The target is a SpoVG family protein from Chakrabartyella piscis: MKIDVKIGDIRENANPKAYATAVLDNCFVVSGIRILNGKHGDFVAMPSYKNSKGEYTDYCHPITKEFKKEFNSAILEAFEQKQLQSLEHEEAPNWSQQQTM

The starting design is an antibody Fv: VH: EVKLVESGGDLVKPGGSLKLSCAASGFTFSKFYMSWVRQTPDKRLEWVATITDGGSGTYYPDSVKGRFTISRDNAKNTLYLQMSSLKSEDTAMYYCARPHEFPTEGFGYWGQGTTVTVSS VL: DIELTQSPSSLTVTAGEKVTMSCKSSQSLLYPGTDEVFLTWYQQKPGQPPKLLIYWVDERLSGVPDRFTGSGSGRDFTLTISSVQAEDLAVYYCQNYYYDIYTFGAGTKLELK

The two are predicted to dock like this:
Amino acid sequence: MKIDVKIGDIRENANPKAYATAVLDNCFVVSGIRILNGKHGDFVAMPSYKNSKGEYTDYCHPITKEFKKEFNSAILEAFEQKQLQSLEHEEAPNWSQQQTM
Amino acid sequence: EVKLVESGGDLVKPGGSLKLSCAASGFTFSKFYMSWVRQTPDKRLEWVATITDGGSGTYYPDSVKGRFTISRDNAKNTLYLQMSSLKSEDTAMYYCARPHEFPTEGFGYWGQGTTVTVSS
Amino acid sequence: DIELTQSPSSLTVTAGEKVTMSCKSSQSLLYPGTDEVFLTWYQQKPGQPPKLLIYWVDERLSGVPDRFTGSGSGRDFTLTISSVQAEDLAVYYCQNYYYDIYTFGAGTKLELK
């Protein structure tokens, strides 16, 4: 399955650290995906709602173990790449990264 | 050194209003979520409000929703709590609190608190 | 809504004893489909604000003595003090963060004989 990920703005001490959107096979979009910092590293939380008992339930989620791993990895890899690009830009800005003035 | 100093606590009558302030220093205020936490006379701790780093999101428990408004002025490094329709159960020490780093890590920094007493 | 029940409400111990106190949630604190729980322990001495001891169930804040240990999963969490010292006399609170909402337990008071 093709998974195209867009990572929103990354915030330093925030929760979520960023929002993500995933497009599946160019035909289905999952928006409102959250990237949080947790005990075991950054992790993916699906868009969710609070039920009448106060419990949170995901609007949607991977149903197989294999796809869950693939889906979460695609999001976290895109997040790591955007973090690295932000760090690289701050430390060593260059002419190739600037918009034409 | 992170420093949080609350002010504005007072004695008020039921139904009254009060605005609390918290002066923050020793960190980049605009990068952090900020919260108010109160401690009632029976020593129970209650979370009261949280505001996001830019101020676009606010969160409250049902006990104060609609009566309390958290706000911030990032240019002045100041957190506020506007309280209205005050009840006797709002009597507490009100703390300004900041996460350790992320909101998931609990409140790592607290002020000394300001006392609000609601009585007739 | 999440409720945290701490037990016992108070403990009286002799210095050097091992102490265990409980924090139980009315529902699982796991984020759906993850291993993540955001449970925090605080120590509060008279006349002071609460002091963070442990976050993320078992992560000690820098400077907290290693005699303090957090553990648990799901709904059931424990703070253990392996050898209580006089300076550990305080009220201990658990607190959870779950989808932008914080919940505190009522506290466990630790006293010396």

The site spans target strands and loops, including the stretch from Arg11 to Lys17, the Gly38 to Gly41 loop, nonpolar Leu36, Phe43 and Ala45, and the strand carrying Tyr56. Antibody residues are marked H: (heavy) or L: (light), target residues have no prefix, and numbering is sequential along each chain. All structures are modelled, and every outcome is a prediction drawn from them, not a measurement.

## Variant 1

Q: H:Pro103 in CDR-H3 rests against Ala14 and Asn15. What does H:Pro103Phe do?

A: Predicted affinity rises over the starting design, making this the current lead. The phenylalanine has no steady target contact, but its surroundings rearrange: H:Lys31 and H:Thr104 reach Asn13 as H:Phe102 leaves it, and H:Tyr33 trades an Asn15 hydrogen bond for packing against Arg11. Removing proline may let the loop settle differently.

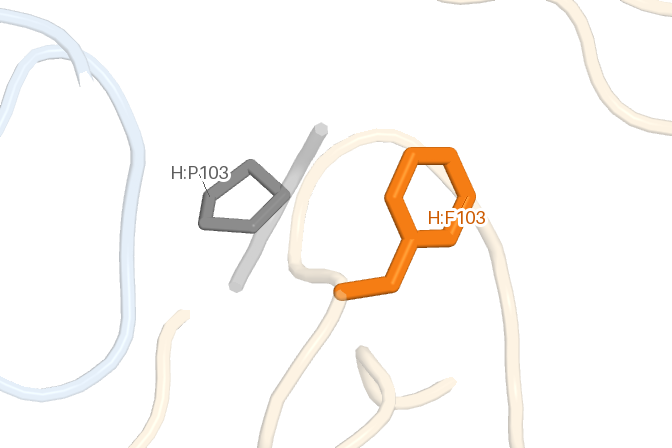
H:Pro103Phe, with the old binder laid onto the new pose, shows the old side chain in gray and the new in orange, while target residues, blue in close-ups, are too distant to appear. Each close-up shows one of several predicted models, with close polar atoms joined by dashes; only those that persist from model to model count as bonds in the text.

## Variant 2

Q: L:Tyr97 in CDR-L3 hydrogen-bonds to the Asn15 backbone. How does L:Tyr97Asp fare?

A: It ranks lower and is dropped. Aspartate makes no lasting contact, probably because it is too short to span the gap.

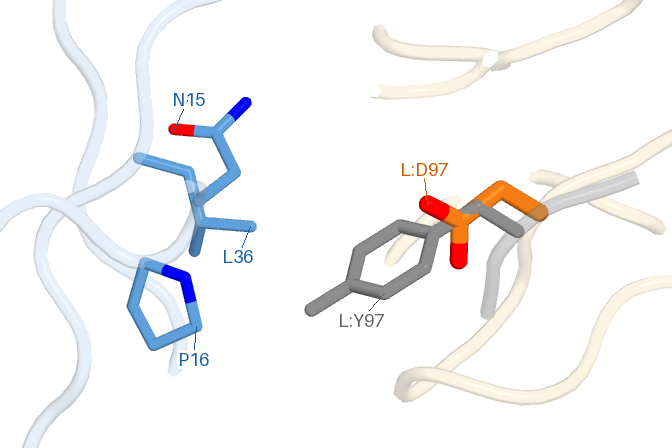
L:Tyr97Asp is shown with target Asn15, Pro16 and Leu36.

## Variant 3

Q: L:Asp35 in CDR-L1 packs and hydrogen-bonds with His40, while L:Asp58 in CDR-L2 forms a salt bridge with Lys39. What follows from L:Asp35Tyr plus L:Asp58Tyr?

A: Predicted affinity falls, so the current lead stays. Each tyrosine only grazes the old partner. This loop seems to prefer acidic neighbours, though the two effects cannot be separated.

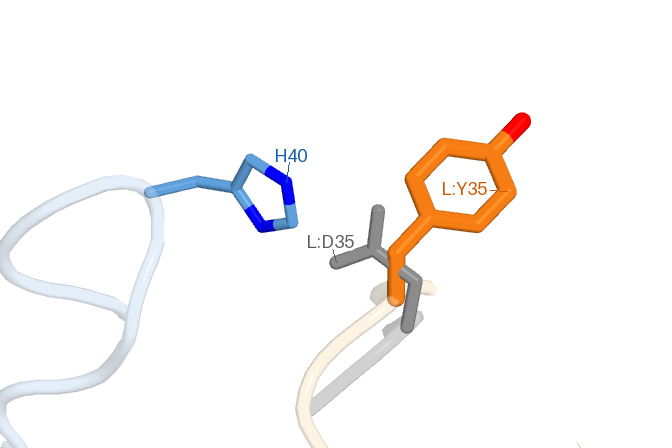
L:Asp35Tyr is shown beside target His40.

## Variant 4

Q: L:Tyr31 in CDR-L1 lies against Leu36, Phe43 and Ala45. What happens when L:Tyr31Phe removes its hydroxyl?

A: The variant ranks about the same, and tyrosine is retained. Phenylalanine keeps Leu36 and Phe43 but loses Ala45, suggesting that the ring does most of the work.

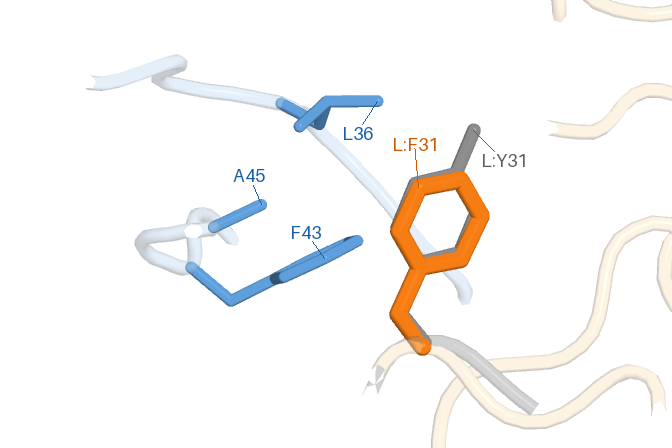
L:Tyr31Phe appears with target Leu36, Phe43 and Ala45.

## Variant 5

Q: H:Tyr33 in CDR-H1 hydrogen-bonds to Arg11 and packs against it and Ala14, while L:Thr34 in CDR-L1 touches Phe43. How do H:Tyr33Asp and L:Thr34Trp fare together?

A: The pair ranks higher, and both enter the current lead. The aspartate forms a salt bridge with Arg11. The tryptophan covers Phe43, Val44 and Asn72 and hydrogen-bonds to the Val44 backbone. L:Tyr99 also gains Ala45 and a bond to the Met46 backbone, although hydrogen bonds to Asn13, His40 and Lys68 disappear elsewhere. Charge pairing and broader packing could both contribute.

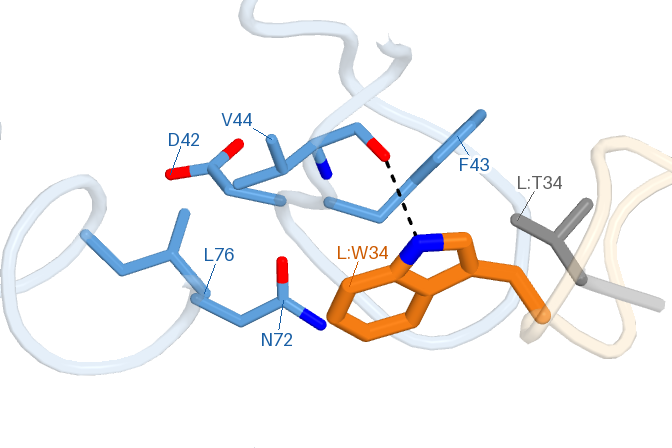
L:Thr34Trp is shown among target Phe43, Val44, Asn72 and Leu76.

## Variant 6

Q: L:Trp34 now spans Phe43, Val44 and Asn72. What does the smaller ring of L:Trp34Tyr do?

A: It ranks worse, so tryptophan stays. Tyrosine keeps the Phe43 and Val44 interactions and hydrogen-bonds to Asn72 instead of packing there, while L:Tyr99 loses its Met46 bond. The broader indole probably fills this surface better.

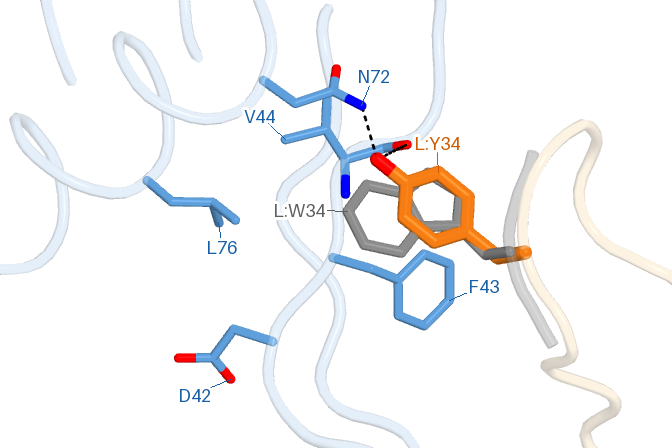
L:Trp34Tyr appears with target Phe43, Val44 and Asn72.

## Variant 7

Q: L:Gly33 in CDR-L1 only brushes Lys68. What comes of L:Gly33Pro?

A: Predicted affinity falls, and glycine is kept. Proline is similarly peripheral to Lys68, and L:Asp35 slips off His40. Proline's restricted backbone may distort the loop.

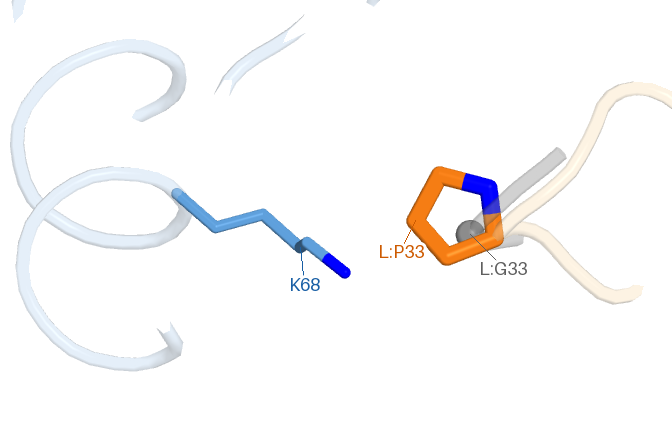
L:Gly33Pro is shown near target Lys68.

## Variant 8

Q: L:Asp58 forms a salt bridge with Lys39, as L:Asp100 in CDR-L3 does with Arg34. What is the effect of L:Asp58Asn with L:Asp100Arg?

A: The variant ranks far lower and is discarded. Asparagine offers Lys39 only a hydrogen bond. Arginine bonds to Tyr19 but puts a positive charge beside Arg34, and L:Tyr99 loses Ala45 and Met46. Lost salt bridges and added repulsion probably combine.

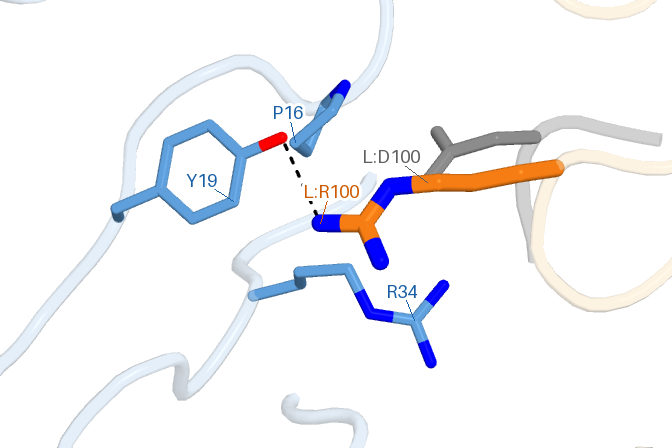
L:Asp100Arg appears with target Pro16, Tyr19 and Arg34.

## Variant 9

Q: L:Gly33 sits at the fringe of Lys68, and L:Asp100 pairs with Arg34. How does L:Gly33Glu plus L:Asp100Ala compare?

A: Predicted affinity falls sharply, and neither is kept. Glutamate gains a salt bridge with Lys68, but alanine holds no partner, and L:Tyr99 again loses Ala45 and Met46. The new bridge apparently cannot replace the old one, and losing glycine may carry its own cost.

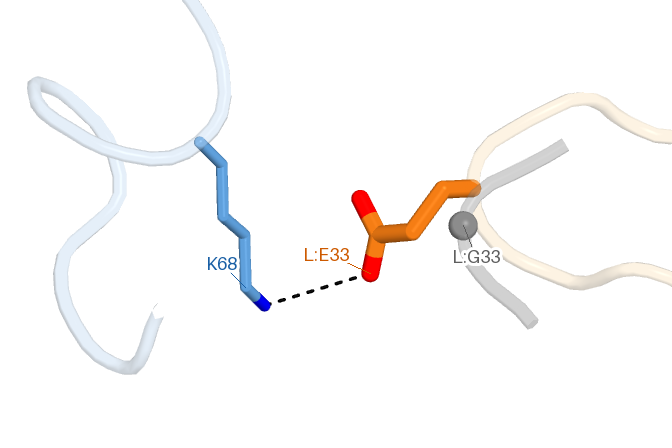
L:Gly33Glu is shown beside target Lys68.

## Variant 10

Q: L:Trp34 combines packing against Phe43, Val44 and Asn72 with a bond to the Val44 backbone. What does L:Trp34Gln do?

A: It ranks lower, leaving the current lead in place. Glutamine preserves the hydrogen bond but packs only against Phe43, and L:Tyr99 lets go of Ala45 and Met46. As with tyrosine, the bond seems insufficient without the large ring.

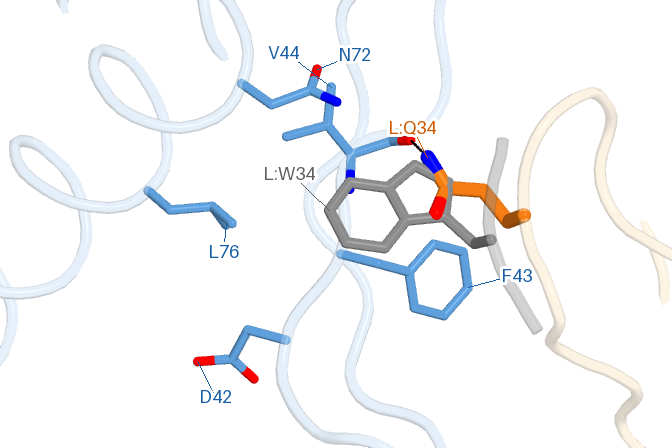
L:Trp34Gln is shown with target Phe43, Val44 and Asn72.

## Variant 11

Q: L:Phe38 in CDR-L1 sits against Asn37, Gly38 and Phe43. How does L:Phe38Trp fare?

A: This substitution ranks far worse and is dropped. Tryptophan gains Leu36 and a bond to the Asn37 backbone but leaves Gly38, and other residues lose packing with Arg34, His40 and Glu55. Its bulk may push the light chain out of position.

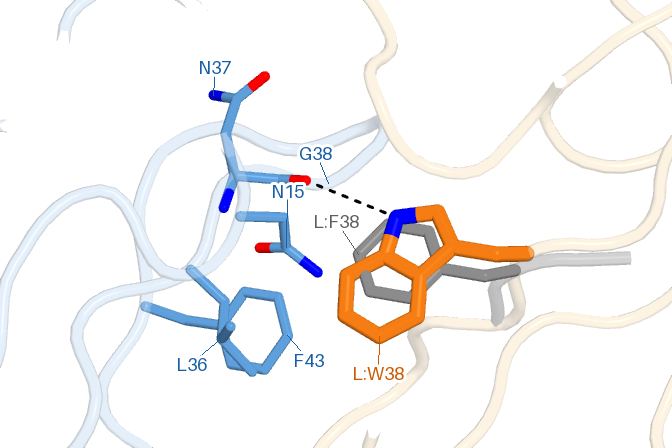
L:Phe38Trp appears among target Leu36, Asn37, Gly38 and Phe43.

## Variant 12

Q: L:Glu36 in CDR-L1 touches Gly38, His40 and Phe43 and hydrogen-bonds to the backbone of Lys39 and His40. What follows from L:Glu36Trp?

A: Predicted affinity falls steeply, so glutamate remains. Tryptophan packs along the same loop but makes neither bond. A carboxylate can accept hydrogen bonds from backbone amides and an indole cannot, which likely explains the loss.

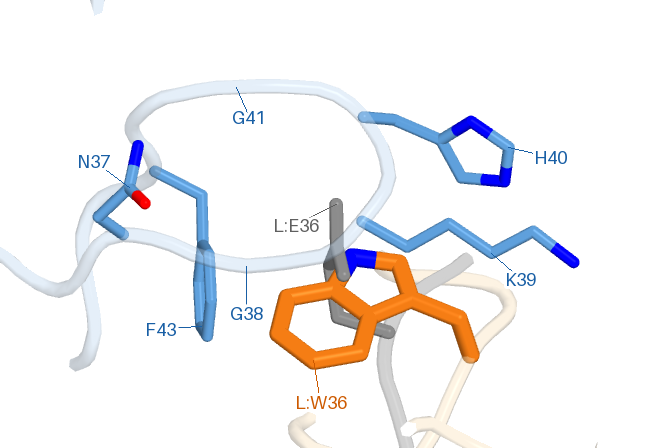
L:Glu36Trp is shown with target Gly38, Lys39, His40 and Phe43.

## Variant 13

Q: H:Phe32 in CDR-H1 leans on Asn13. What does H:Phe32Tyr change?

A: The ranking is essentially unchanged, and the current lead stays. Tyrosine makes the same contact, and its hydroxyl appears to add nothing.

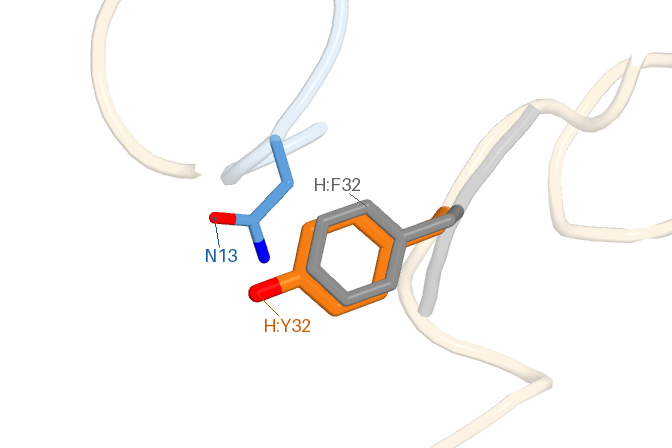
H:Phe32Tyr appears beside target Asn13.

## Variant 14

Q: H:Phe102 in CDR-H3 now only skims Asn37. How does H:Phe102Pro compare?

A: It ranks better and becomes the current lead. Proline packs against Asn13, and H:Phe103 now settles onto Asn13, Ala14 and Asn15, while H:Phe32 and H:Thr104 give up contacts there. Proline may favor a loop shape that presents the neighbouring ring to the target.

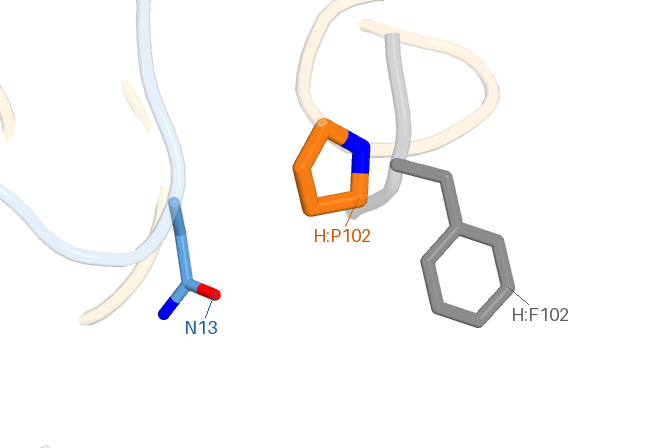
H:Phe102Pro is shown with target Asn13.

## Variant 15

Q: L:Asp58 pairs with Lys39. L:Tyr99 in CDR-L3 touches Arg34, Ala45, Ser48 and Tyr56 and bonds to the Met46 backbone. What do L:Asp58Glu and L:Tyr99Pro do together?

A: They rank far lower and are set aside. Glutamate preserves the salt bridge, whereas proline retains only Arg34. Losing the tyrosine is the likelier cause, though neither substitution is tested alone.

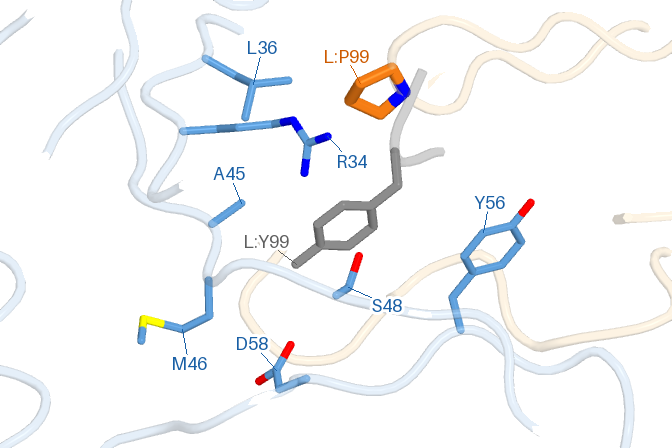
L:Tyr99Pro appears with target Arg34, Ala45, Met46, Ser48 and Tyr56.

## Variant 16

Q: L:Tyr98 in CDR-L3 rests on Tyr56. What is the result of L:Tyr98Leu?

A: Predicted affinity falls, and tyrosine is kept. Leucine finds no stable contact, and L:Tyr99 trades Arg34, Ala45 and Met46 for a hydrogen bond to the target's Asp58. The ring of L:Tyr98 may both grip Tyr56 and position its neighbour.

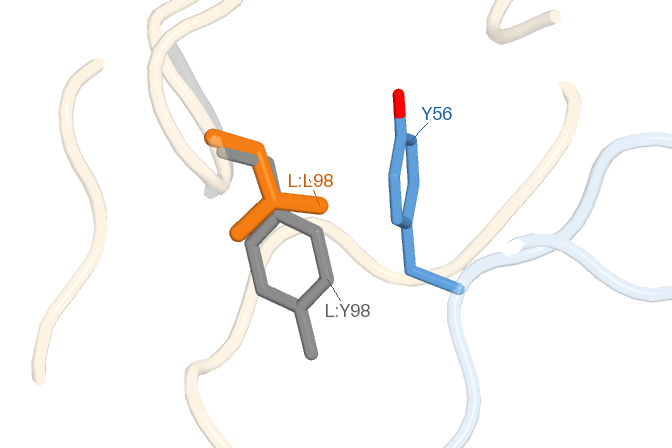
L:Tyr98Leu is shown near target Tyr56.

## Variant 17

Q: L:Phe38 still contacts Asn37, Gly38 and Phe43. What happens with L:Phe38Thr?

A: The variant ranks far worse and is not kept. Threonine holds none of those contacts. Together with the tryptophan result, this suggests a space closely matched to phenylalanine.

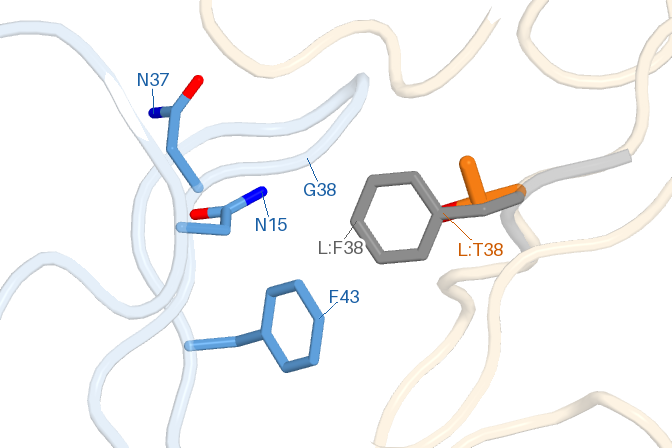
L:Phe38Thr appears with target Asn15, Asn37, Gly38 and Phe43.

## Variant 18

Q: L:Asp100 makes a salt bridge with Arg34. How does L:Asp100Thr fare?

A: It ranks lower, so aspartate stays. Neutral threonine has no persistent partner. This single substitution supports the inference that the charge pair matters in itself.

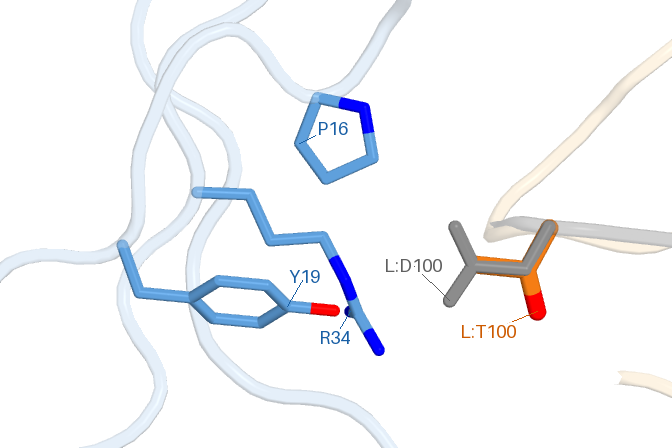
L:Asp100Thr is shown with target Pro16, Tyr19 and Arg34.

## The final design

Variant 14 is the best overall, carrying H:Tyr33Asp, H:Phe102Pro, H:Pro103Phe and L:Thr34Trp. It ranks far higher than the start, and its interface is predicted with confidence.

Its sequence is: VH: EVKLVESGGDLVKPGGSLKLSCAASGFTFSKFDMSWVRQTPDKRLEWVATITDGGSGTYYPDSVKGRFTISRDNAKNTLYLQMSSLKSEDTAMYYCARPHEPFTEGFGYWGQGTTVTVSS VL: DIELTQSPSSLTVTAGEKVTMSCKSSQSLLYPGWDEVFLTWYQQKPGQPPKLLIYWVDERLSGVPDRFTGSGSGRDFTLTISSVQAEDLAVYYCQNYYYDIYTFGAGTKLELK

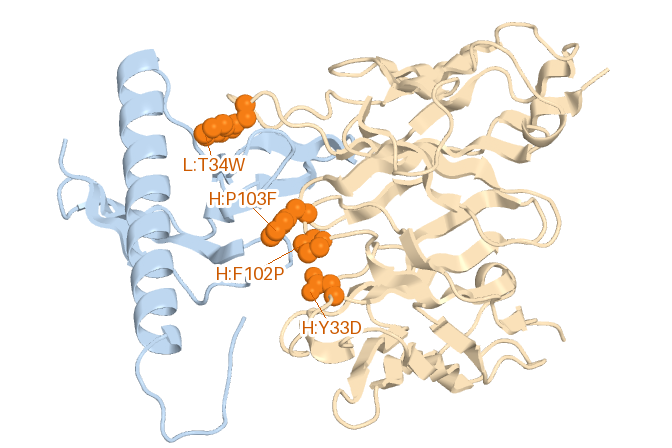
The final complex shows the target in pale blue and the binder in pale orange, with side chains that differ from the start as orange spheres.

## What this target wants

The predictions favor acidic residues facing the target's basic ones: L:Asp100 at Arg34, L:Asp58 at Lys39, and H:Asp33 with H:Asp53 at Arg11. Only the first of these is tested alone. They also favor a hydrogen-bond acceptor, L:Glu36, against the backbone of Lys39 and His40.

Around Phe43, they favor aromatics sized to each position: broad L:Trp34, medium L:Phe38, and either tyrosine or phenylalanine at L:31. L:Tyr98 and L:Tyr99 cover Tyr56 and its surroundings, while H:Pro102 followed by H:Phe103 suits the loop from Asn13 to Asn15.

The modelled results argue against removing the light chain's acidic anchors, placing positive charge near Arg34, resizing L:Phe38, shrinking L:Trp34, stripping the CDR-L3 rings or putting proline at L:33. A new contact is unlikely to raise predicted affinity if it costs one of these anchors.